Engineer: A phenylalanine, with binder side chains gathered around it, marks our site on the tRNA-binding domain of the phenylalanine--tRNA ligase beta subunit from Bdellovibrio bacteriovorus.

The target sequence is: AKDFNHVVIGHILEKDKHPNADKLSLCRVSTGEGVVHQIVCGAQNHKAGDRVIVALPGAVLPGNFAIKKSAVRGVDSAGMLCSLKELGLATESEGIAILPADAPVGKAYA

The starting minibinder, 74 residues long, is: SSEDAEALLSKLSEDDKEEIYNYITAYGPPSPNFIFHVLLQFFQDNNIPVEVDDDVLDLFADLFRLIKRQRESQ

Here is the predicted structure of the unmutated complex.
Amino acid sequence: AKDFNHVVIGHILEKDKHPNADKLSLCRVSTGEGVVHQIVCGAQNHKAGDRVIVALPGAVLPGNFAIKKSAVRGVDSAGMLCSLKELGLATESEGIAILPADAPVGKAYA
Amino acid sequence: SSEDAEALLSKLSEDDKEEIYNYITAYGPPSPNFIFHVLLQFFQDNNIPVEVDDDVLDLFADLFRLIKRQRESQ
């Protein structure tokens, strides 16, 4: 199995609205082992408690798009919350992928 | 706004627009979230400031729509 895995299962601990961007959310996402990431997300279908797919900096998505740390108006984002479509695993999606509640946080998604 | 999206469009070379289009459309119709992340990273990587008051999610969706229109008219 490949160990260069930057696409992992995350657990949204907190979700806040951006004060000046109503359609963006600020998610604090656990990937296990006490590691928590701040990720800005433009999807609307997720909530605190959800298990999600996180592309962390270093992930290379289909189409050769490399995920990097970014910032929007001073708010850091350490990756992207993914739909199955961005991963090339589905042709349709509504928002980001929400995984079963027992999905193993921190494990590689593939 | 439409004016803000046009202003950002004018900062992109034809090669930039092609690269953005190819990333965003690699696997069918893109989501607003994906458009947002691609453009955010692109502007950051190229040191192009996005200094407008618009909601960035909507602004970037508008910008991509302009890029798509221009490419498909060629």

How do they meet?

Analyst: Binder helix 3 lies across that residue, target Phe65, flanked by contacts from helices 2 and 4 and the loops. All structures and outcomes here are computer predictions, with binding judged by a model's score for the interface.

Engineer: What comes of mutating binder Phe36 to Gln and Asp55 to Met?

Analyst: The variant ranks far worse, with no reliable placement on the target. Phe36, in helix 3, ordinarily rests against target Leu24, Val40 and Val72, while loop residue Asp55 hydrogen-bonds to target Asp22's backbone. A polar amide may suit that greasy patch poorly, but either mutation could be responsible.

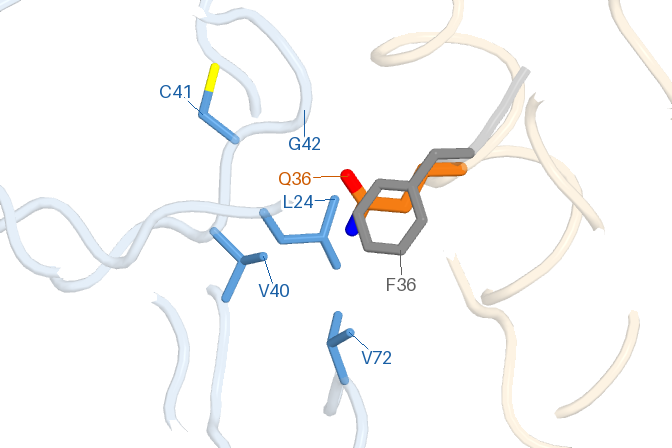
Binder Phe36 to Gln beside target Leu24, Val40 and Val72, with the old side chain gray, the new orange and target residues blue. Throughout, dashed lines are the polar contacts of just the one model drawn; the description keeps to bonds found in a majority of the models.

Engineer: And Tyr27 to His with Val56 to Ile?

Analyst: This pair is predicted to boost binding and becomes the incumbent, the design to beat. Loop residue 27 keeps its packing against target Pro62 and adds a hydrogen bond to its backbone. In helix 4, the longer Ile56 trades target Arg73 for Leu24. Either gain could help.

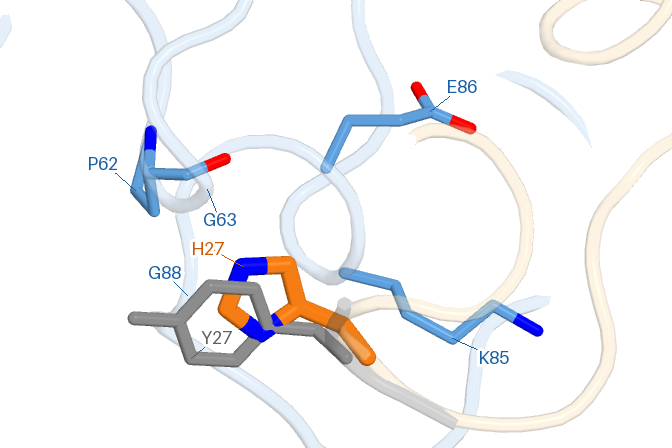
Binder Tyr27 to His near target Pro62, Lys85 and Gly88.

Engineer: What about Gln44 to Leu and Leu59 to Val?

Analyst: It ranks worse than the incumbent. Leucine still touches target Ser70 from helix 3, but cannot reproduce glutamine's hydrogen bonds to the backbone of target Lys69 and Ala71. That seems the likelier cause, since position 59 has no lasting contact either way.

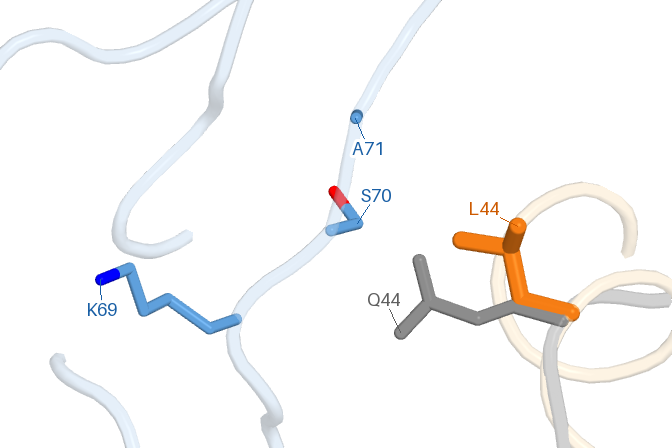
Binder Gln44 to Leu near target Lys69, Ser70 and Ala71.

Engineer: Suppose we combine Leu40 to Gln, Gln41 to Trp and Val52 to Gln.

Analyst: That is expected to reduce affinity sharply, and no dependable complex emerges. In the incumbent, Leu40 meets target Val72, Gln41 bonds to the backbone of target Ala66 and Lys68, and Val52's backbone bonds to target Arg73. Bulky tryptophan may not fit, though its effect is not isolated.

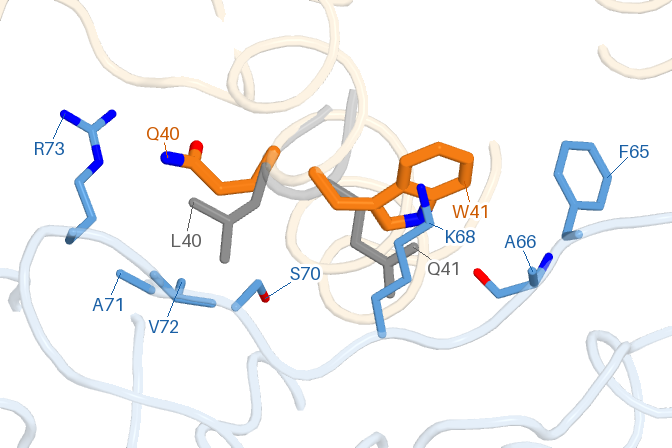
Binder Gln41 to Trp and Leu40 to Gln near target Phe65, Lys68 and Val72.

Engineer: How do Tyr23 to Phe, Ile56 to Leu and Asp58 to Thr fare?

Analyst: They rank about level, so the incumbent stays. Phe23, in helix 2, still covers target Phe65, and Leu56 shifts to target Arg73. Thr58 gives up helix 4's salt bridge to target Lys23, suggesting that this charge pair is dispensable.

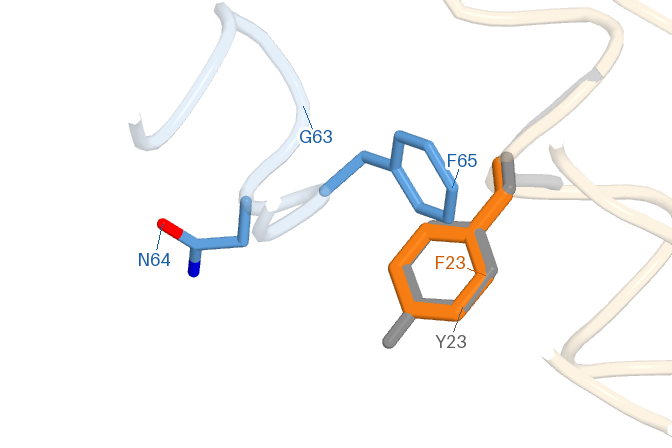
Binder Tyr23 to Phe near target Asn64 and Phe65.

Engineer: What of His27 to Asn, Leu40 to Met and Leu57 to Ile?

Analyst: Predicted binding is essentially unchanged, and none is kept. Asn27 loses the bond to target Pro62 and only grazes it. Met40 and Ile57 preserve the earlier packing, as similarly nonpolar side chains often do.

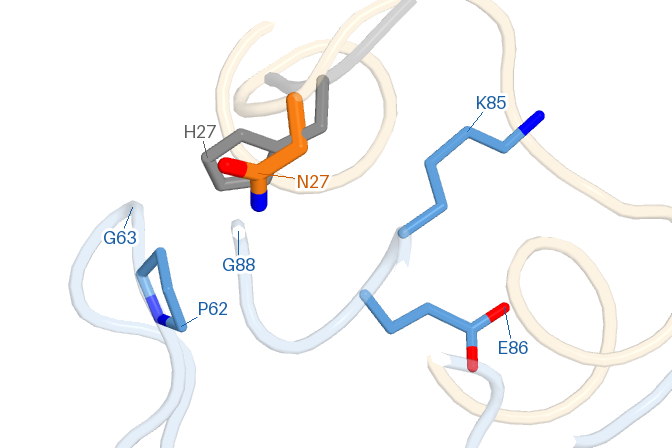
Binder His27 to Asn near target Pro62, Lys85 and Glu86.

Engineer: Take Ala26 to Ser, Gln44 to Glu and Ile56 to Thr.

Analyst: That variant is inferior by the score. Glu44 keeps the bond to target Ala71 but loses the one to Lys69, plausibly because a carboxylate lacks glutamine's hydrogen donor. The smaller, polar Thr56 lets go of target Leu24 and Val72, while loop residue 26 remains marginal.

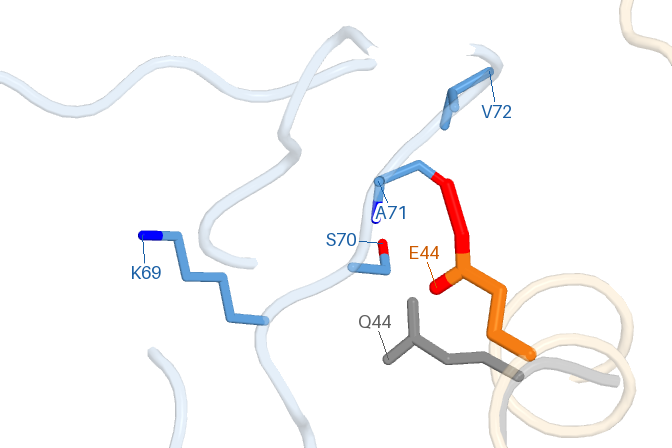
Binder Gln44 to Glu near target Lys69, Ser70 and Ala71.

Engineer: And Asn33 to Leu, Phe34 to His and Val52 to Ile?

Analyst: These are predicted to diminish binding greatly, leaving the binder's position uncertain. In helix 3, Asn33 normally bonds to the backbone of target Gly42 and Leu81, and Phe34 nestles against target Phe65, Met80 and Glu86. Leucine cannot make those bonds and histidine is more polar, so both are suspects.

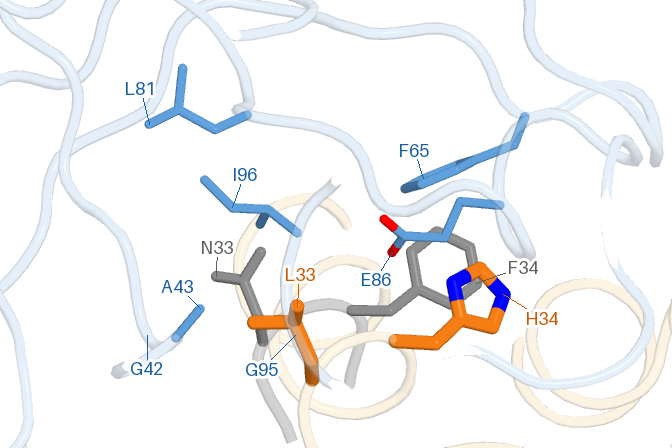
Binder Asn33 to Leu and Phe34 to His near target Gly42, Phe65 and Leu81.

Engineer: What happens with Tyr23 to Trp and Asp58 to Gln?

Analyst: The ranking hardly moves, and the incumbent stands. The larger ring meets target Phe65 as tyrosine does. Neutral Gln58 leaves target Lys23, again suggesting that the salt bridge contributes little.

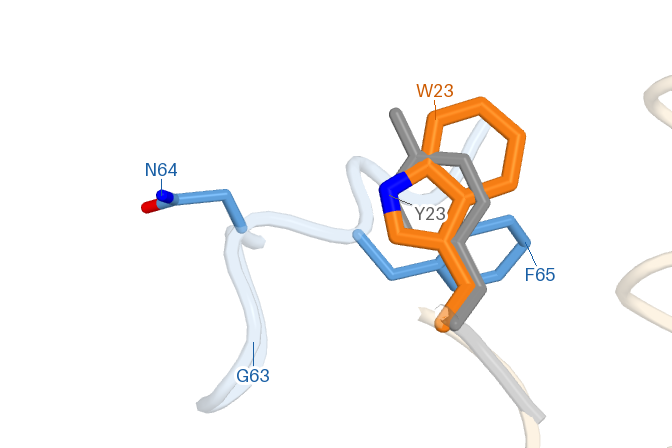
Binder Tyr23 to Trp near target Gly63, Asn64 and Phe65.

Engineer: How about His27 to Leu with Phe36 to Leu?

Analyst: Together they rank worse. Leu27 cannot hydrogen-bond to target Pro62, and the smaller Leu36 retains target Leu24 but not Val40 or Val72. Binder residues 40, 41 and 45 also lose packing, so the cost may be spread along helix 3.

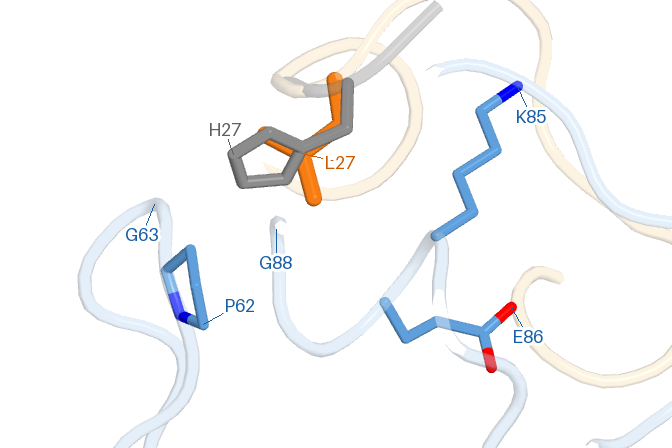
Binder His27 to Leu near target Pro62 and Glu86.

Engineer: Consider His37 to Tyr, Gln44 to Gly and Asp45 to Gln, all in helix 3.

Analyst: The result is far inferior by the score. Tyr37 keeps histidine's bond to target Val40 and its contact with Met80. However, Gly44 loses its hold on the target, Gln45 loses the salt bridge to target Lys68, and binder Asn33 parts from target Gly42. Glycine may also loosen the helix.

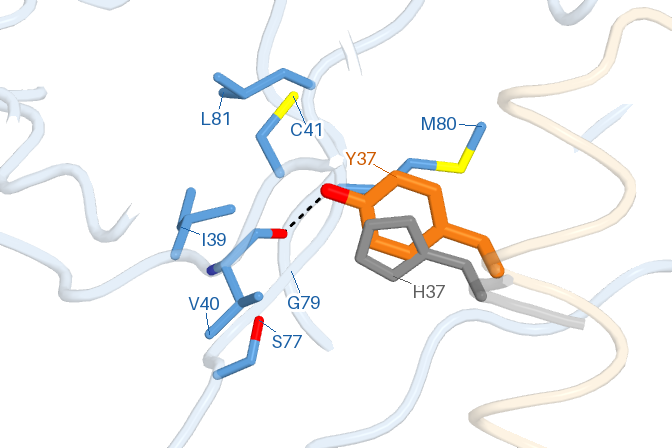
Binder His37 to Tyr near target Val40 and Met80.

Engineer: What do Asn33 to Gln, Phe34 to Met and Asp55 to Tyr do?

Analyst: They are expected to reduce affinity substantially. Gln33 offers the same amide on a longer arm, yet misses the backbone bonds to target Gly42 and Leu81, suggesting that reach matters. Met34 loses target Met80 and Tyr55 makes no stable contact, so the blame may be shared.

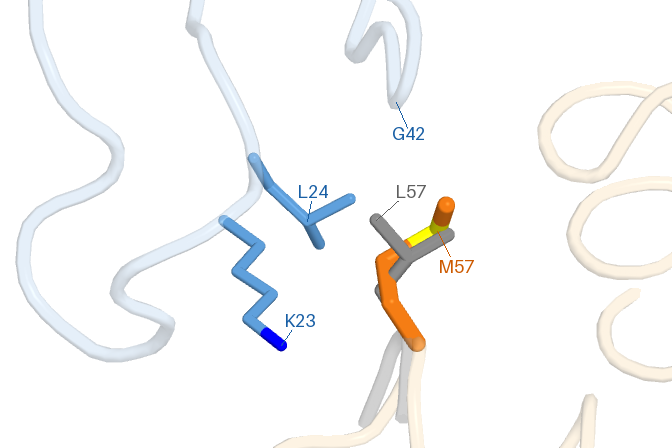
Binder Leu57 to Met near target Lys23, Leu24 and Gly42.

Engineer: And Ser31 to Met, Asp45 to Asn and Leu57 to Met, which come just before that variant in order, on the same incumbent?

Analyst: They rank about the same and are not retained. Loop residue 31 exchanges a hydrogen bond to target Glu86 for packing around target Lys85. Asn45 loses the salt bridge to target Lys68, while Met57 preserves leucine's contacts. That bridge, too, looks optional.

Engineer: What about Tyr23 to Lys, Ile24 to Leu and Ala61 to Lys, which fall between those two variants?

Analyst: Predicted binding holds steady, and the incumbent remains. Binder Lys23 leaves target Phe65 and only brushes Gly63 and Asn64, suggesting that a ring is unnecessary here. Positions 24 and 61 have no lasting contact before or after.

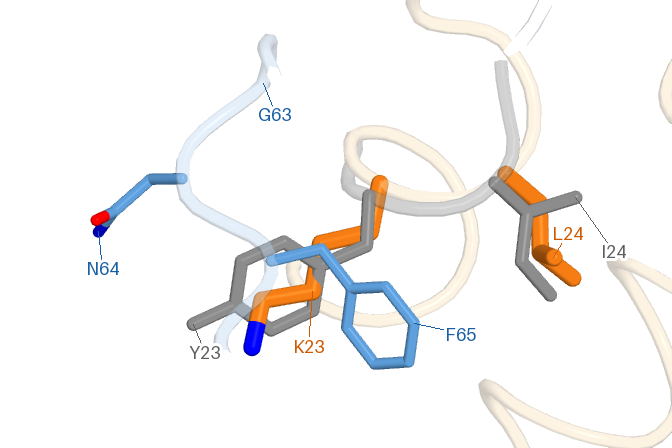
Binder Tyr23 to Lys and Ile24 to Leu near target Gly63, Asn64 and Phe65.

Engineer: Returning to Asn33 to Gln, Phe34 to Met and Asp55 to Tyr, what happens elsewhere?

Analyst: Binder His37 loses its bond to target Val40, and binder Leu40 and Gln41 lose some packing. The disturbance appears to extend along helix 3.

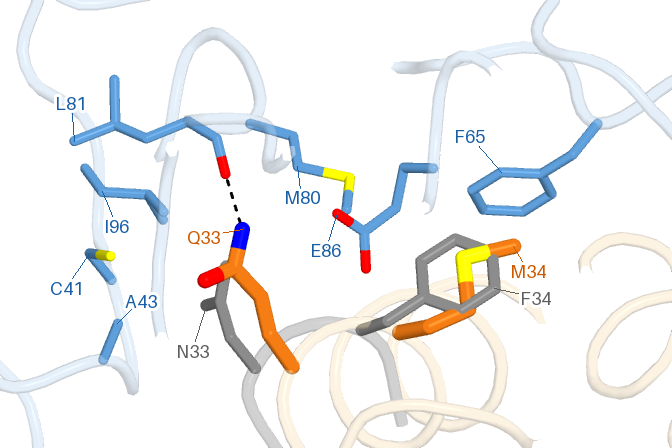
Binder Asn33 to Gln and Phe34 to Met near target Phe65, Met80 and Leu81.

Engineer: How does Leu40 to Phe with Gln44 to Pro compare?

Analyst: It ranks far worse. Phe40 keeps target Val72 but loses Ser70, Pro44 makes none of glutamine's bonds, and the binder shifts on the target. Proline lacks the backbone hydrogen a helix needs, so distortion is plausible, though the bulkier Phe40 may contribute.

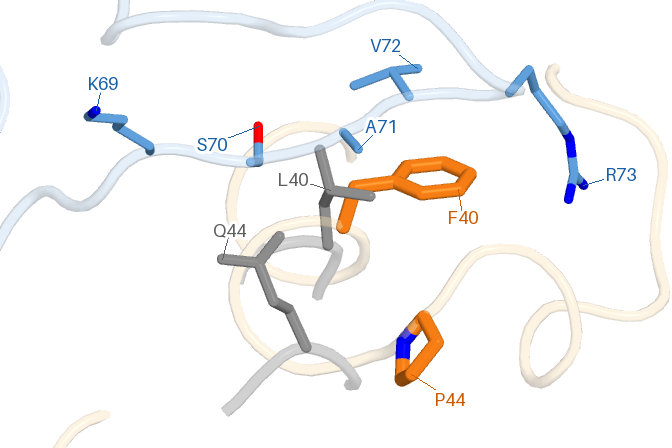
Binder Leu40 to Phe and Gln44 to Pro near target Ser70, Ala71 and Val72.

Engineer: And Tyr23 to Leu, Asp45 to Glu and Leu57 to Tyr?

Analyst: The variant is comparable by the score and is not adopted. Leu23 still meets target Phe65, and Glu45 preserves the charge pair with target Lys68. Tyr57 adds a bond to target Gly42's backbone, perhaps offset by binder Ile56 leaving target Leu24.

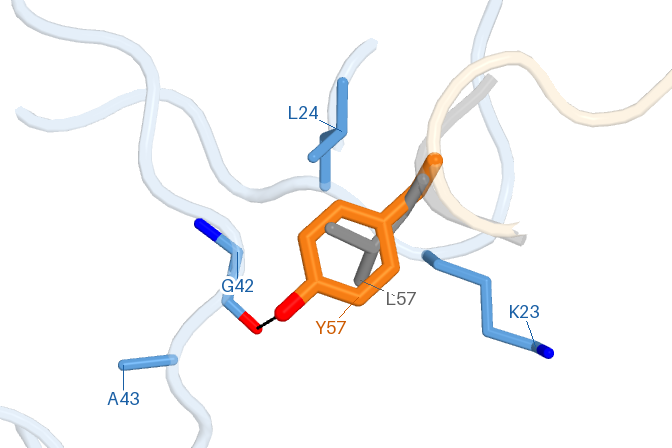
Binder Leu57 to Tyr near target Lys23, Leu24 and Gly42.

Engineer: What follows from Tyr23 to Lys, Leu40 to Asn and Asp53 to Glu?

Analyst: They are expected to enhance affinity, and all enter the incumbent. Asn40 replaces packing against target Ser70 and Val72 with a hydrogen bond to target Ala71's backbone. That short amide is a plausible source of the gain, since binder Lys23 and Glu53 only skim the target, but it is not tested alone.

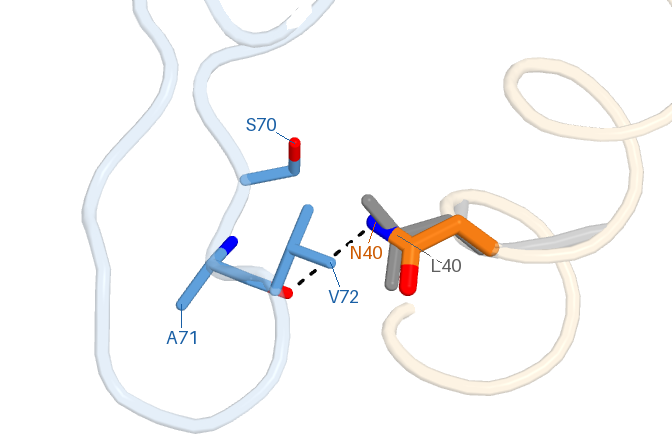
Binder Leu40 to Asn near target Ser70, Ala71 and Val72.

Engineer: How about His27 to Val, Phe36 to Leu and Asp55 to Glu?

Analyst: This variant is superior by the score and becomes the incumbent. The longer Glu55 keeps a bond to target Lys23's backbone, adds one to Asp22's and reaches Ala21, despite Asp22's like charge. Val27 keeps target Pro62 and trades Gly88 for Lys85. Leu36 again gives up target Val40 and Val72, so it may simply be tolerated in this setting.

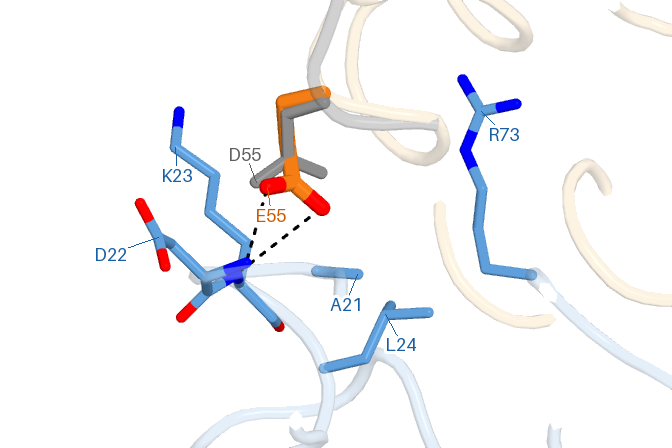
Binder Asp55 to Glu near target Ala21, Asp22 and Lys23.

Engineer: And Pro30 to Glu, Gln44 to Asn and Asp58 to Val?

Analyst: That set is predicted to diminish binding. The shorter Asn44 bonds to target Ser70 and Ala71 but misses Lys69. Val58 leaves target Lys23, and binder Glu55 loses its bonds to the target backbone. Loop residue 30 stays peripheral, so the other mutations seem likelier causes.

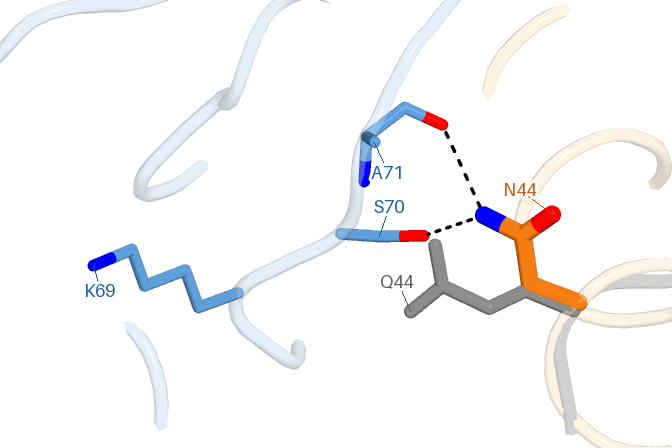
Binder Gln44 to Asn near target Lys69, Ser70 and Ala71.

Engineer: Which design is best overall?

Analyst: The incumbent, which ranks far better than the start. It carries Tyr23 to Lys, Tyr27 to Val, Phe36 to Leu, Leu40 to Asn, Asp53 to Glu, Asp55 to Glu and Val56 to Ile.

Its sequence is: SSEDAEALLSKLSEDDKEEIYNKITAVGPPSPNFILHVLNQFFQDNNIPVEVEDEILDLFADLFRLIKRQRESQ

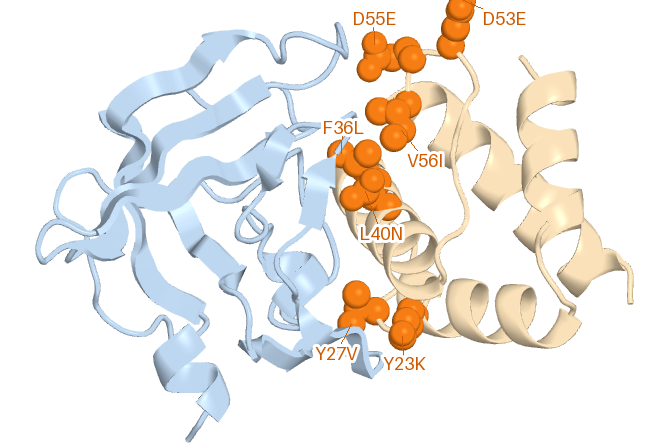
The final complex, with the target pale blue, the binder pale orange and side chains that differ from the start as orange spheres.

Engineer: What does this target want from a binder?

Analyst: The predictions favor a helix that packs around target Phe65 and Met80 while hydrogen-bonding to exposed target backbone. Binder Phe34 and Val38 supply nonpolar packing, and Asn33, His37, Asn40, Gln41 and Gln44 supply the bonds. Amide length appears important: every variant replacing Asn33 or Gln44 ranks worse, although each carries other mutations.

Around that core, they favor nonpolar residues at binder positions 36, 56 and 57, near target Leu24, and glutamate at 55. Binder positions 23 and 27 accept varied side chains, and the salt bridges from 45 and 58 seem optional. They argue against glycine or proline at 44 and, less certainly, polar replacements at 34, 36 or 56 and bulky rings at 40 or 41.